Client: The target is a peptidase S24/S26A/S26B/S26C domain-containing protein from the Microgenomates group, possibly just one domain of it: MRFPFSRFVVLDQSMEPAFFEGDHVLTFNWFKPKVGEAVVVGIKGRNLIKRVVKIIGAKFIIEGDNRKVSSRVGLIEASKIIGKVILKY

The starting binder is an antibody Fv: VH: DVQLQESGPGLVKPSQSLSLTCSVTGYSIDSRIFWSWIRQFPGNKLEWMGYINYDDDKDFNPSLKSRFSITRDTSKNQFFLKLNSVTTEDTATYYCTRVRIIETKMDFWGQGTSVTVSS VL: DIQLTQTTSSLSASLGDRVTISCRASQDIKNELNWYQQKPDGTVKLLIYYASKLFSGVPSRFTASGSGRDYSLAISNLEQEDIATYFCQQGKGEAFTFGGGTKLEIK

In silico complex, binder last:
């Protein structure tokens, strides 16, 4: 991903209350995310919004904010991160 | 109470594969947790071998390269170590552990099982 | 990868003493350092995580501190059950690594 910005629409409830279904987000794609930031990740041909909860070496531990619908703590490589969320509209 | 117990052969011949089982009671291995193998060589040196989580995500110590694999069987609440092409340098006590990955801490350890690689 | 050095390999002290065990990392590990106790029978228990946080069920006579590259574990009012080898472990790097251990003996 070489464009500096990308746009996405939130399609599920996994990041409530920070992001609701139908929200639009803008990502900035040029810098490594930090712990605590929301990111868009590409997994299995889908784009998901999740929160970075830990960084271990070159890998990221991510999870959804809404524990009612997300029980997973994903381990992903930096290459799977499209960008960090900088704007919700 | 969470308990981990290693099992497997105590003696393995060089060039064969080492297989060990970690049996977990009091906690589901399908939970939001990571599981790992640690070994301790003669002389007390500890080496982290790798971990697996509930989503079959895995990571390994680079020192083991392609010789090491870790798998799990949620129906038996067990996870497994396989180490191929062993040599006498693989003689160690092997521990399985539960890993709280956010704190990178191993909060429960098995009792350890001694494995000798010898003819 | 990140190396941990425990310069003291063995330490002898008396019951009731206070001892301090040091661990130095090859680079800044941002407090991602844990301490473990290995009893003579081989059983291993977590004592301290994230440099200074006491794990549940661990006596308060165990304390720890440090930052950056330099960390320490202190044990006050030494008891016979404290005979053990103590290991530091870091979780910042791509591989988790351990210090070489410090064996504590009661004289």

Which site are we discussing?

Consultant: The target's strands and loops from Val53 to Glu63 and from Ser71 to Leu75. Numbering is sequential along each chain, and binder residues carry VH or VL. Every structure and outcome here is computed, not measured. Each mutant is compared with the parent sequence, meaning the best design so far.

Client: What happens with VH p.Phe34Tyr and VL p.Gly91Asn?

Consultant: These sit in CDR-H1 and CDR-L3, with no contacts to assign because the starting design has no reliable placement. The mutant is disfavored by the calculation. It also lacks a dependable pose, so contacts cannot explain why.

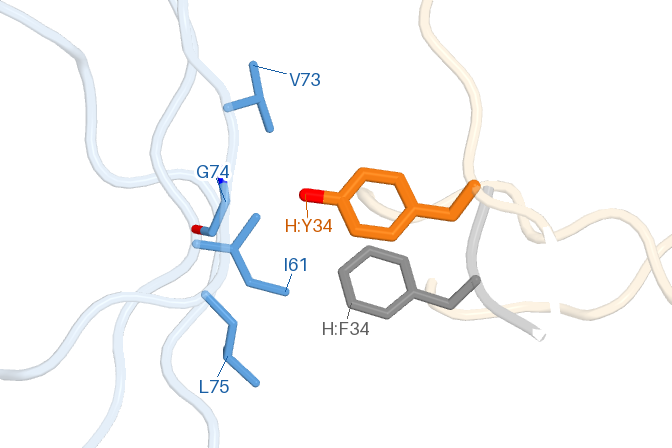
VH p.Phe34Tyr near target Ile61, Val73, Gly74 and Leu75, with the old side chain gray, the new one orange and target residues blue. These views use one predicted model apiece and draw its polar contacts as dashes; only those that persist from model to model count as bonds in the text.

Client: And VL p.Phe55His/p.Glu94Asp, in CDR-L2 and CDR-L3?

Consultant: The old contacts are again unknown. The calculation favors this mutant, which becomes the parent sequence. VL Asp94 lies against target Gly57 and hydrogen-bonds to the backbone of Ala58, while VL His55 makes no lasting contact. The shorter acid may suit that loop, though neither swap is tested alone.

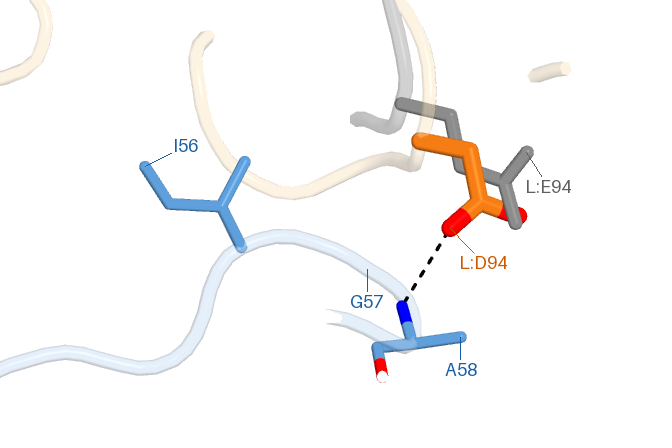
VL p.Glu94Asp with target Ile56, Gly57 and Ala58.

Client: What about VH p.Ile29Lys/p.Asp55Ser/p.Val99Leu, one in each heavy-chain CDR?

Consultant: Only VH Asp55 has a steady contact, a salt bridge to target Arg72. The trio is strongly favored by the calculation and is carried forward. None of the new residues touches the target consistently, and VH Tyr54 also leaves Arg72. However, VH Ser31 now meets target Val73, and VL Phe96 meets Ile56. The benefit may be indirect, through loop shape.

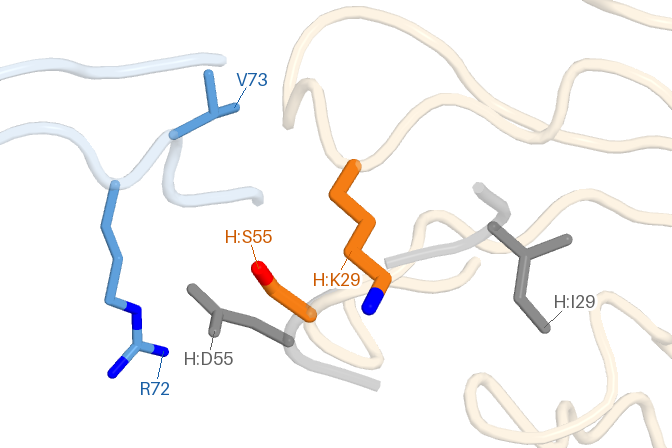
VH p.Ile29Lys/p.Asp55Ser with target Arg72 and Val73.

Client: How does VH p.Arg32Leu/p.Asp59Glu fare?

Consultant: Both old residues form salt bridges, VH Arg32 with target Glu63 and VH Asp59 with target Lys59. This pair is heavily disfavored by the calculation. The glutamate keeps its bridge and VH Tyr51 gains target Leu75, but the leucine only grazes Ile61, Glu63 and Val73. Losing a charge pair is the likeliest cost.

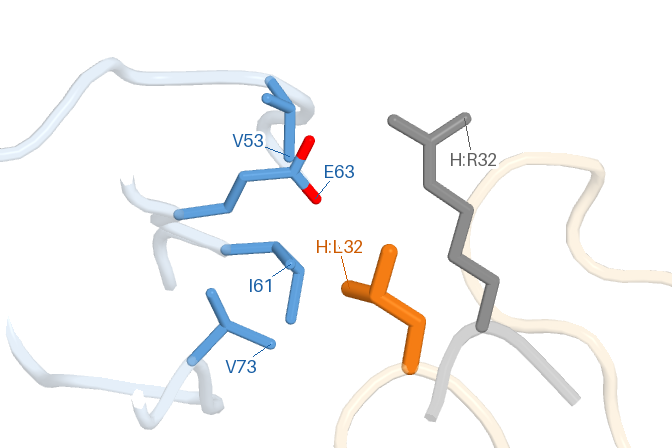
VH p.Arg32Leu with target Val53, Ile61, Glu63 and Val73.

Client: Suppose we take VH p.Asp57Leu with VL p.Gly91Asn.

Consultant: VH Asp57, in CDR-H2, rests on target Leu75, and VL Gly91 brushes Ile56. The calculation favors the combination, making it the new parent sequence. VH Leu57 spans target Val73, Gly74 and Leu75, a nonpolar patch that plausibly suits leucine better than a charge. VL Asn91 stays marginal.

Hydrogen bonds also appear from VH Tyr54 to target Arg72 and from VH Thr104 to Lys54, and VH Ser31 shifts its packing from Val73 to Arg72. VH Ile102 loses its backbone bond to target Lys54, and VL Asp94 its packing against Gly57.

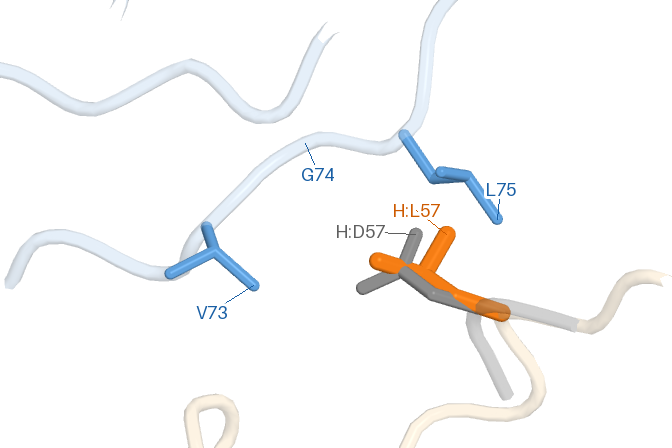
VH p.Asp57Leu with target Val73, Gly74 and Leu75.

Client: What comes of VH p.Leu57Phe/p.Thr104Asn?

Consultant: The leucine covers that patch, and the CDR-H3 threonine bonds to target Lys54. The mutant is sharply disfavored by the calculation and cannot be placed reliably. The ring may be too bulky, or asparagine may fit poorly.

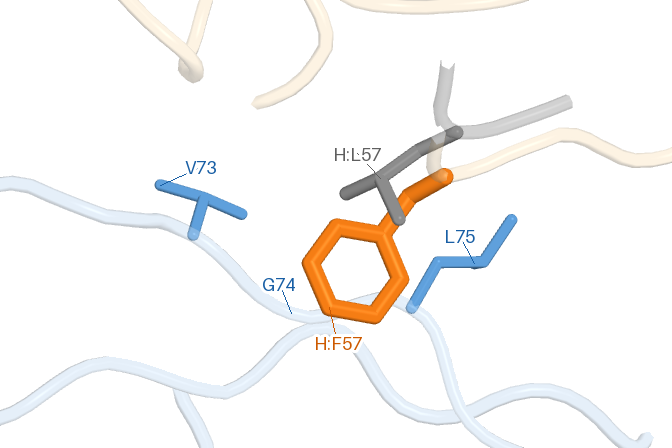
VH p.Leu57Phe with target Val73, Gly74 and Leu75.

Client: And VH p.Arg32Glu/p.Ser55Asp?

Consultant: VH Arg32 pairs with target Glu63, while VH Ser55 hardly reaches Arg72. The calculation rates this about level, so the parent sequence stays. VH Glu32 touches target Val73 but faces the like charge of Glu63. VH Asp55 regains its bridge to target Arg72, which trades a bond with VH Tyr54 for one with the VH Lys29 backbone. One charge pair may offset the loss of another.

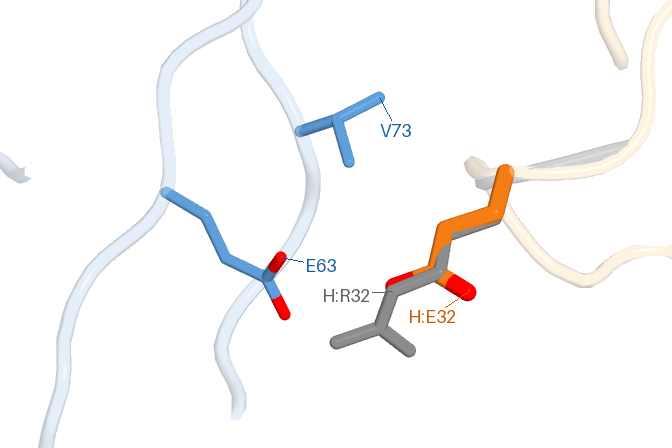
VH p.Arg32Glu with target Glu63 and Val73.

Client: What does VH p.Tyr51Met/p.Ile101Arg do?

Consultant: VH Tyr51 skims target Ile56 and Leu75, and VH Ile101 nestles against Ile56 and Ile61. The swaps are strongly disfavored by the calculation, leaving no trustworthy pose. A charge probably sits badly against two isoleucines, though the methionine may contribute.

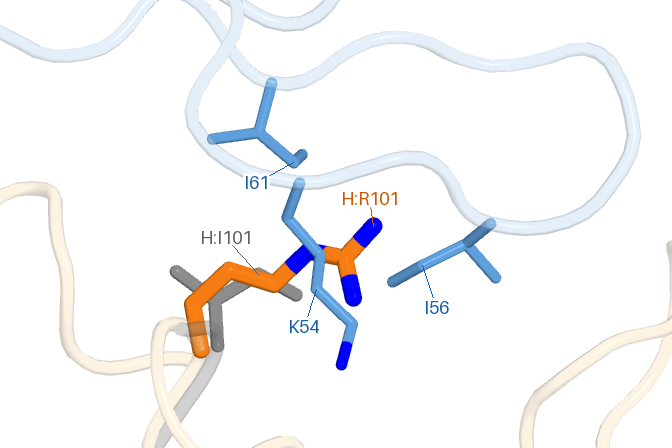
VH p.Ile101Arg, laid onto the parent sequence's pose, with target Lys54, Ile56 and Ile61.

Client: How about VH p.Ser55Arg/p.Leu57Ile with VL p.Asp94Ser?

Consultant: VH Ser55 is just within reach of target Arg72, VH Leu57 covers Val73 to Leu75, and VL Asp94 bonds to the Ala58 backbone. The calculation disfavors this by a wide margin. The new arginine crowds the like-charged target Arg72, which loses its bond to VH Tyr54. The isoleucine keeps only Leu75, and the serine drops the backbone bond. Any of these could matter.

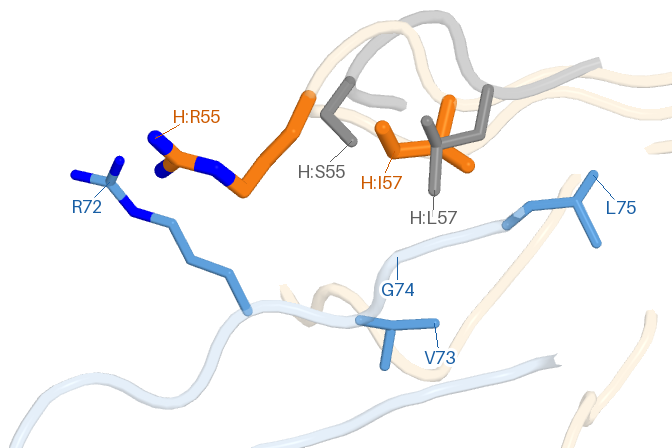
VH p.Ser55Arg/p.Leu57Ile with target Arg72, Val73, Gly74 and Leu75.

Client: And VH p.Tyr51His/p.Asp59Tyr, both in CDR-H2?

Consultant: VH Tyr51 lightly touches target Ile56 and Leu75, and VH Asp59 bridges to target Lys59. The mutant is heavily disfavored by the calculation, and its placement is uncertain. Tyrosine cannot supply that negative charge, but the histidine could also be responsible.

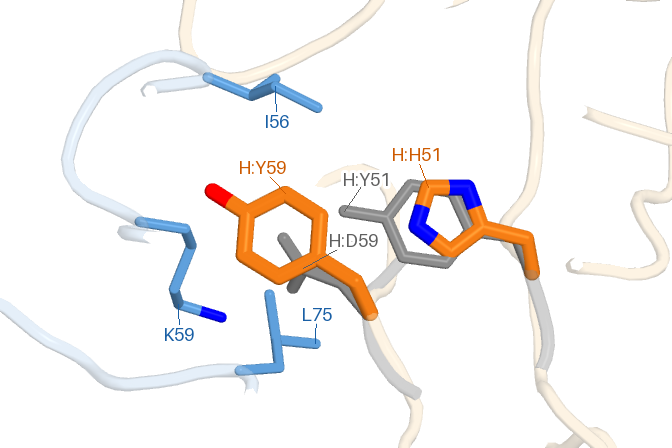
VH p.Tyr51His/p.Asp59Tyr, laid onto the parent sequence's pose, with target Ile56, Lys59 and Leu75.

Client: What of VH p.Ser31Arg with VL p.Asp94Ser?

Consultant: VH Ser31 lies against target Arg72 and bonds to the Val73 backbone, while VL Asp94 bonds to the Ala58 backbone. The calculation strongly disfavors the pair. The arginine bridges to target Glu63, bonds to the Ser70 backbone and contacts Ser71 to Val73, but approaches the positive Arg67. VH Ile102 regains its bond to target Lys54. Yet both original backbone bonds go, as do the VH Tyr54 bond to Arg72 and the VL Phe96 packing with Ile56. The added contacts apparently cannot repay those losses.

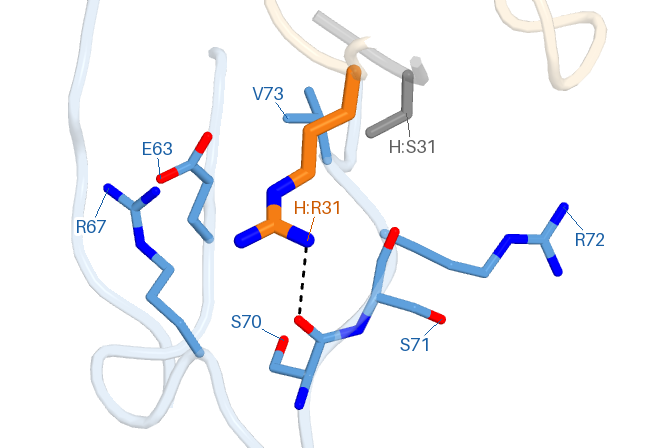
VH p.Ser31Arg with target Glu63, Arg67, Ser70, Ser71, Arg72 and Val73.

Client: Where does VH p.Arg32Gln/p.Thr104Pro land?

Consultant: The old residues bridge to target Glu63 and bond to Lys54, respectively. It is disfavored by the calculation, and by a lot. Glutamine keeps only a neutral hydrogen bond to Glu63, and proline merely leans on Lys54. VH Ile102 leaves target Val53, perhaps because proline reshapes CDR-H3.

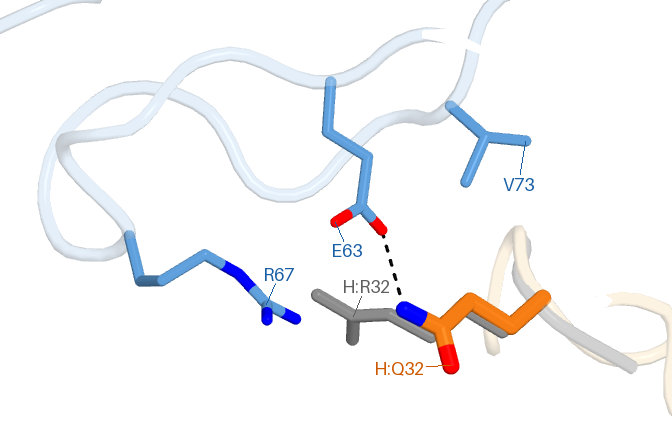
VH p.Arg32Gln with target Glu63, Arg67 and Val73.

Client: And the neighboring swaps VH p.Ser31Leu/p.Arg32Ile?

Consultant: The serine bonds to the target's Val73 backbone, and the arginine pairs with Glu63. Together the swaps are strongly disfavored by the calculation. Leucine contacts Arg72 and Val73, and isoleucine scarcely reaches Val73. Neither can make the old polar links, a likely cost. VH Ile102 bonds to target Lys54 again, but VH Tyr54 loses its Arg72 bond and VL Phe96 slips off Ile56.

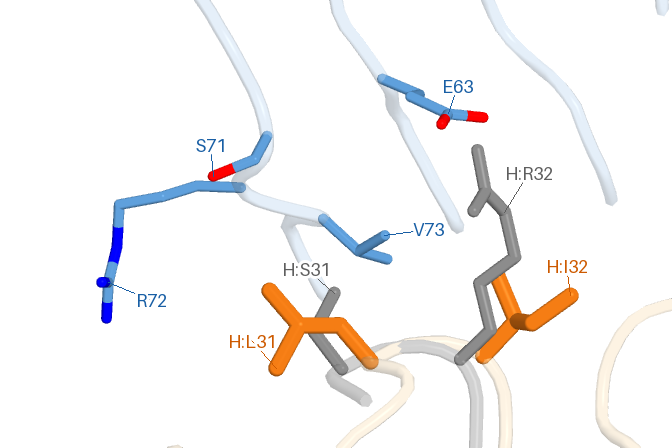
VH p.Ser31Leu/p.Arg32Ile with target Glu63, Ser71, Arg72 and Val73.

Client: What follows from VH p.Ile102Pro with VL p.Asn91Leu?

Consultant: VH Ile102 sits against target Val53, while VL Asn91 grazes Lys54 and Ile56. The calculation heavily disfavors this mutant and finds no dependable pose. Proline may distort CDR-H3, though the leucine's share is unknown.

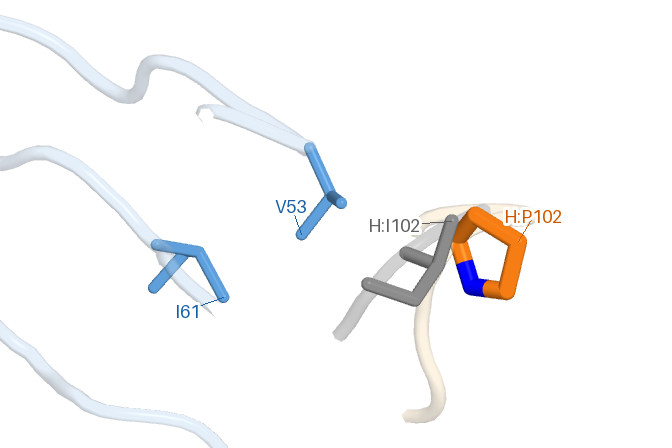
VH p.Ile102Pro, laid onto the parent sequence's pose, with target Val53 and Ile61.

Client: And VH p.Leu57Lys with VL p.Asp94Asn/p.Phe96Tyr?

Consultant: The old residues contact target Val73 to Leu75, the Ala58 backbone and Ile56, respectively. This set is strongly disfavored by the calculation. Asparagine preserves the backbone bond, but lysine retains only Leu75 and tyrosine hardly meets Ile56. Poorer nonpolar packing is a reasonable explanation.

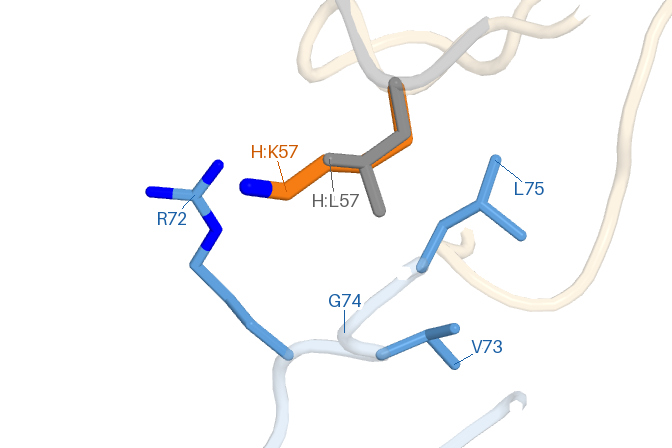
VH p.Leu57Lys with target Arg72, Val73, Gly74 and Leu75.

Client: Which design is best overall?

Consultant: The one carrying VH p.Ile29Lys/p.Asp55Ser/p.Asp57Leu/p.Val99Leu and VL p.Phe55His/p.Gly91Asn/p.Glu94Asp. The calculation strongly favors it over the start and predicts its interface with confidence.

Its sequence is: VH: DVQLQESGPGLVKPSQSLSLTCSVTGYSKDSRIFWSWIRQFPGNKLEWMGYINYSDLKDFNPSLKSRFSITRDTSKNQFFLKLNSVTTEDTATYYCTRLRIIETKMDFWGQGTSVTVSS VL: DIQLTQTTSSLSASLGDRVTISCRASQDIKNELNWYQQKPDGTVKLLIYYASKLHSGVPSRFTASGSGRDYSLAISNLEQEDIATYFCQQNKGDAFTFGGGTKLEIK

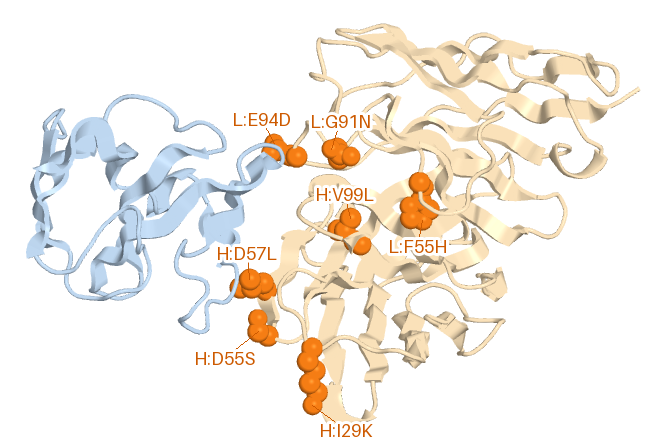
The final complex, with the target pale blue, the binder pale orange and side chains that differ from the start as orange spheres.

Client: So what does this target want from a binder?

Consultant: The predictions favor nonpolar packing combined with matched polar partners. For packing, that means VH Leu57 on target Val73 to Leu75, VH Ile101 on Ile56 and Ile61, VH Ile102 on Val53, and VL Phe96 on Ile56.

They favor acids at VH 59 and VL 32, facing target Lys59 and Lys54. Arginine suits VH 32 opposite target Glu63, although glutamate is tolerated alongside VH Asp55. Hydrogen bonds link VH Ser31, VL Asp94 and the VL Lys92 backbone to the target backbone at Val73, Ala58 and Gly57, while VH Tyr54 and VH Thr104 engage target Arg72 and Lys54.

Every mutant combines swaps, so the cautions are inferences. The predictions argue against charge on the nonpolar patches, arginine beside target Arg72, large residues at VH 31, neutral replacements for VH Arg32, and proline at VH 102 or VH 104.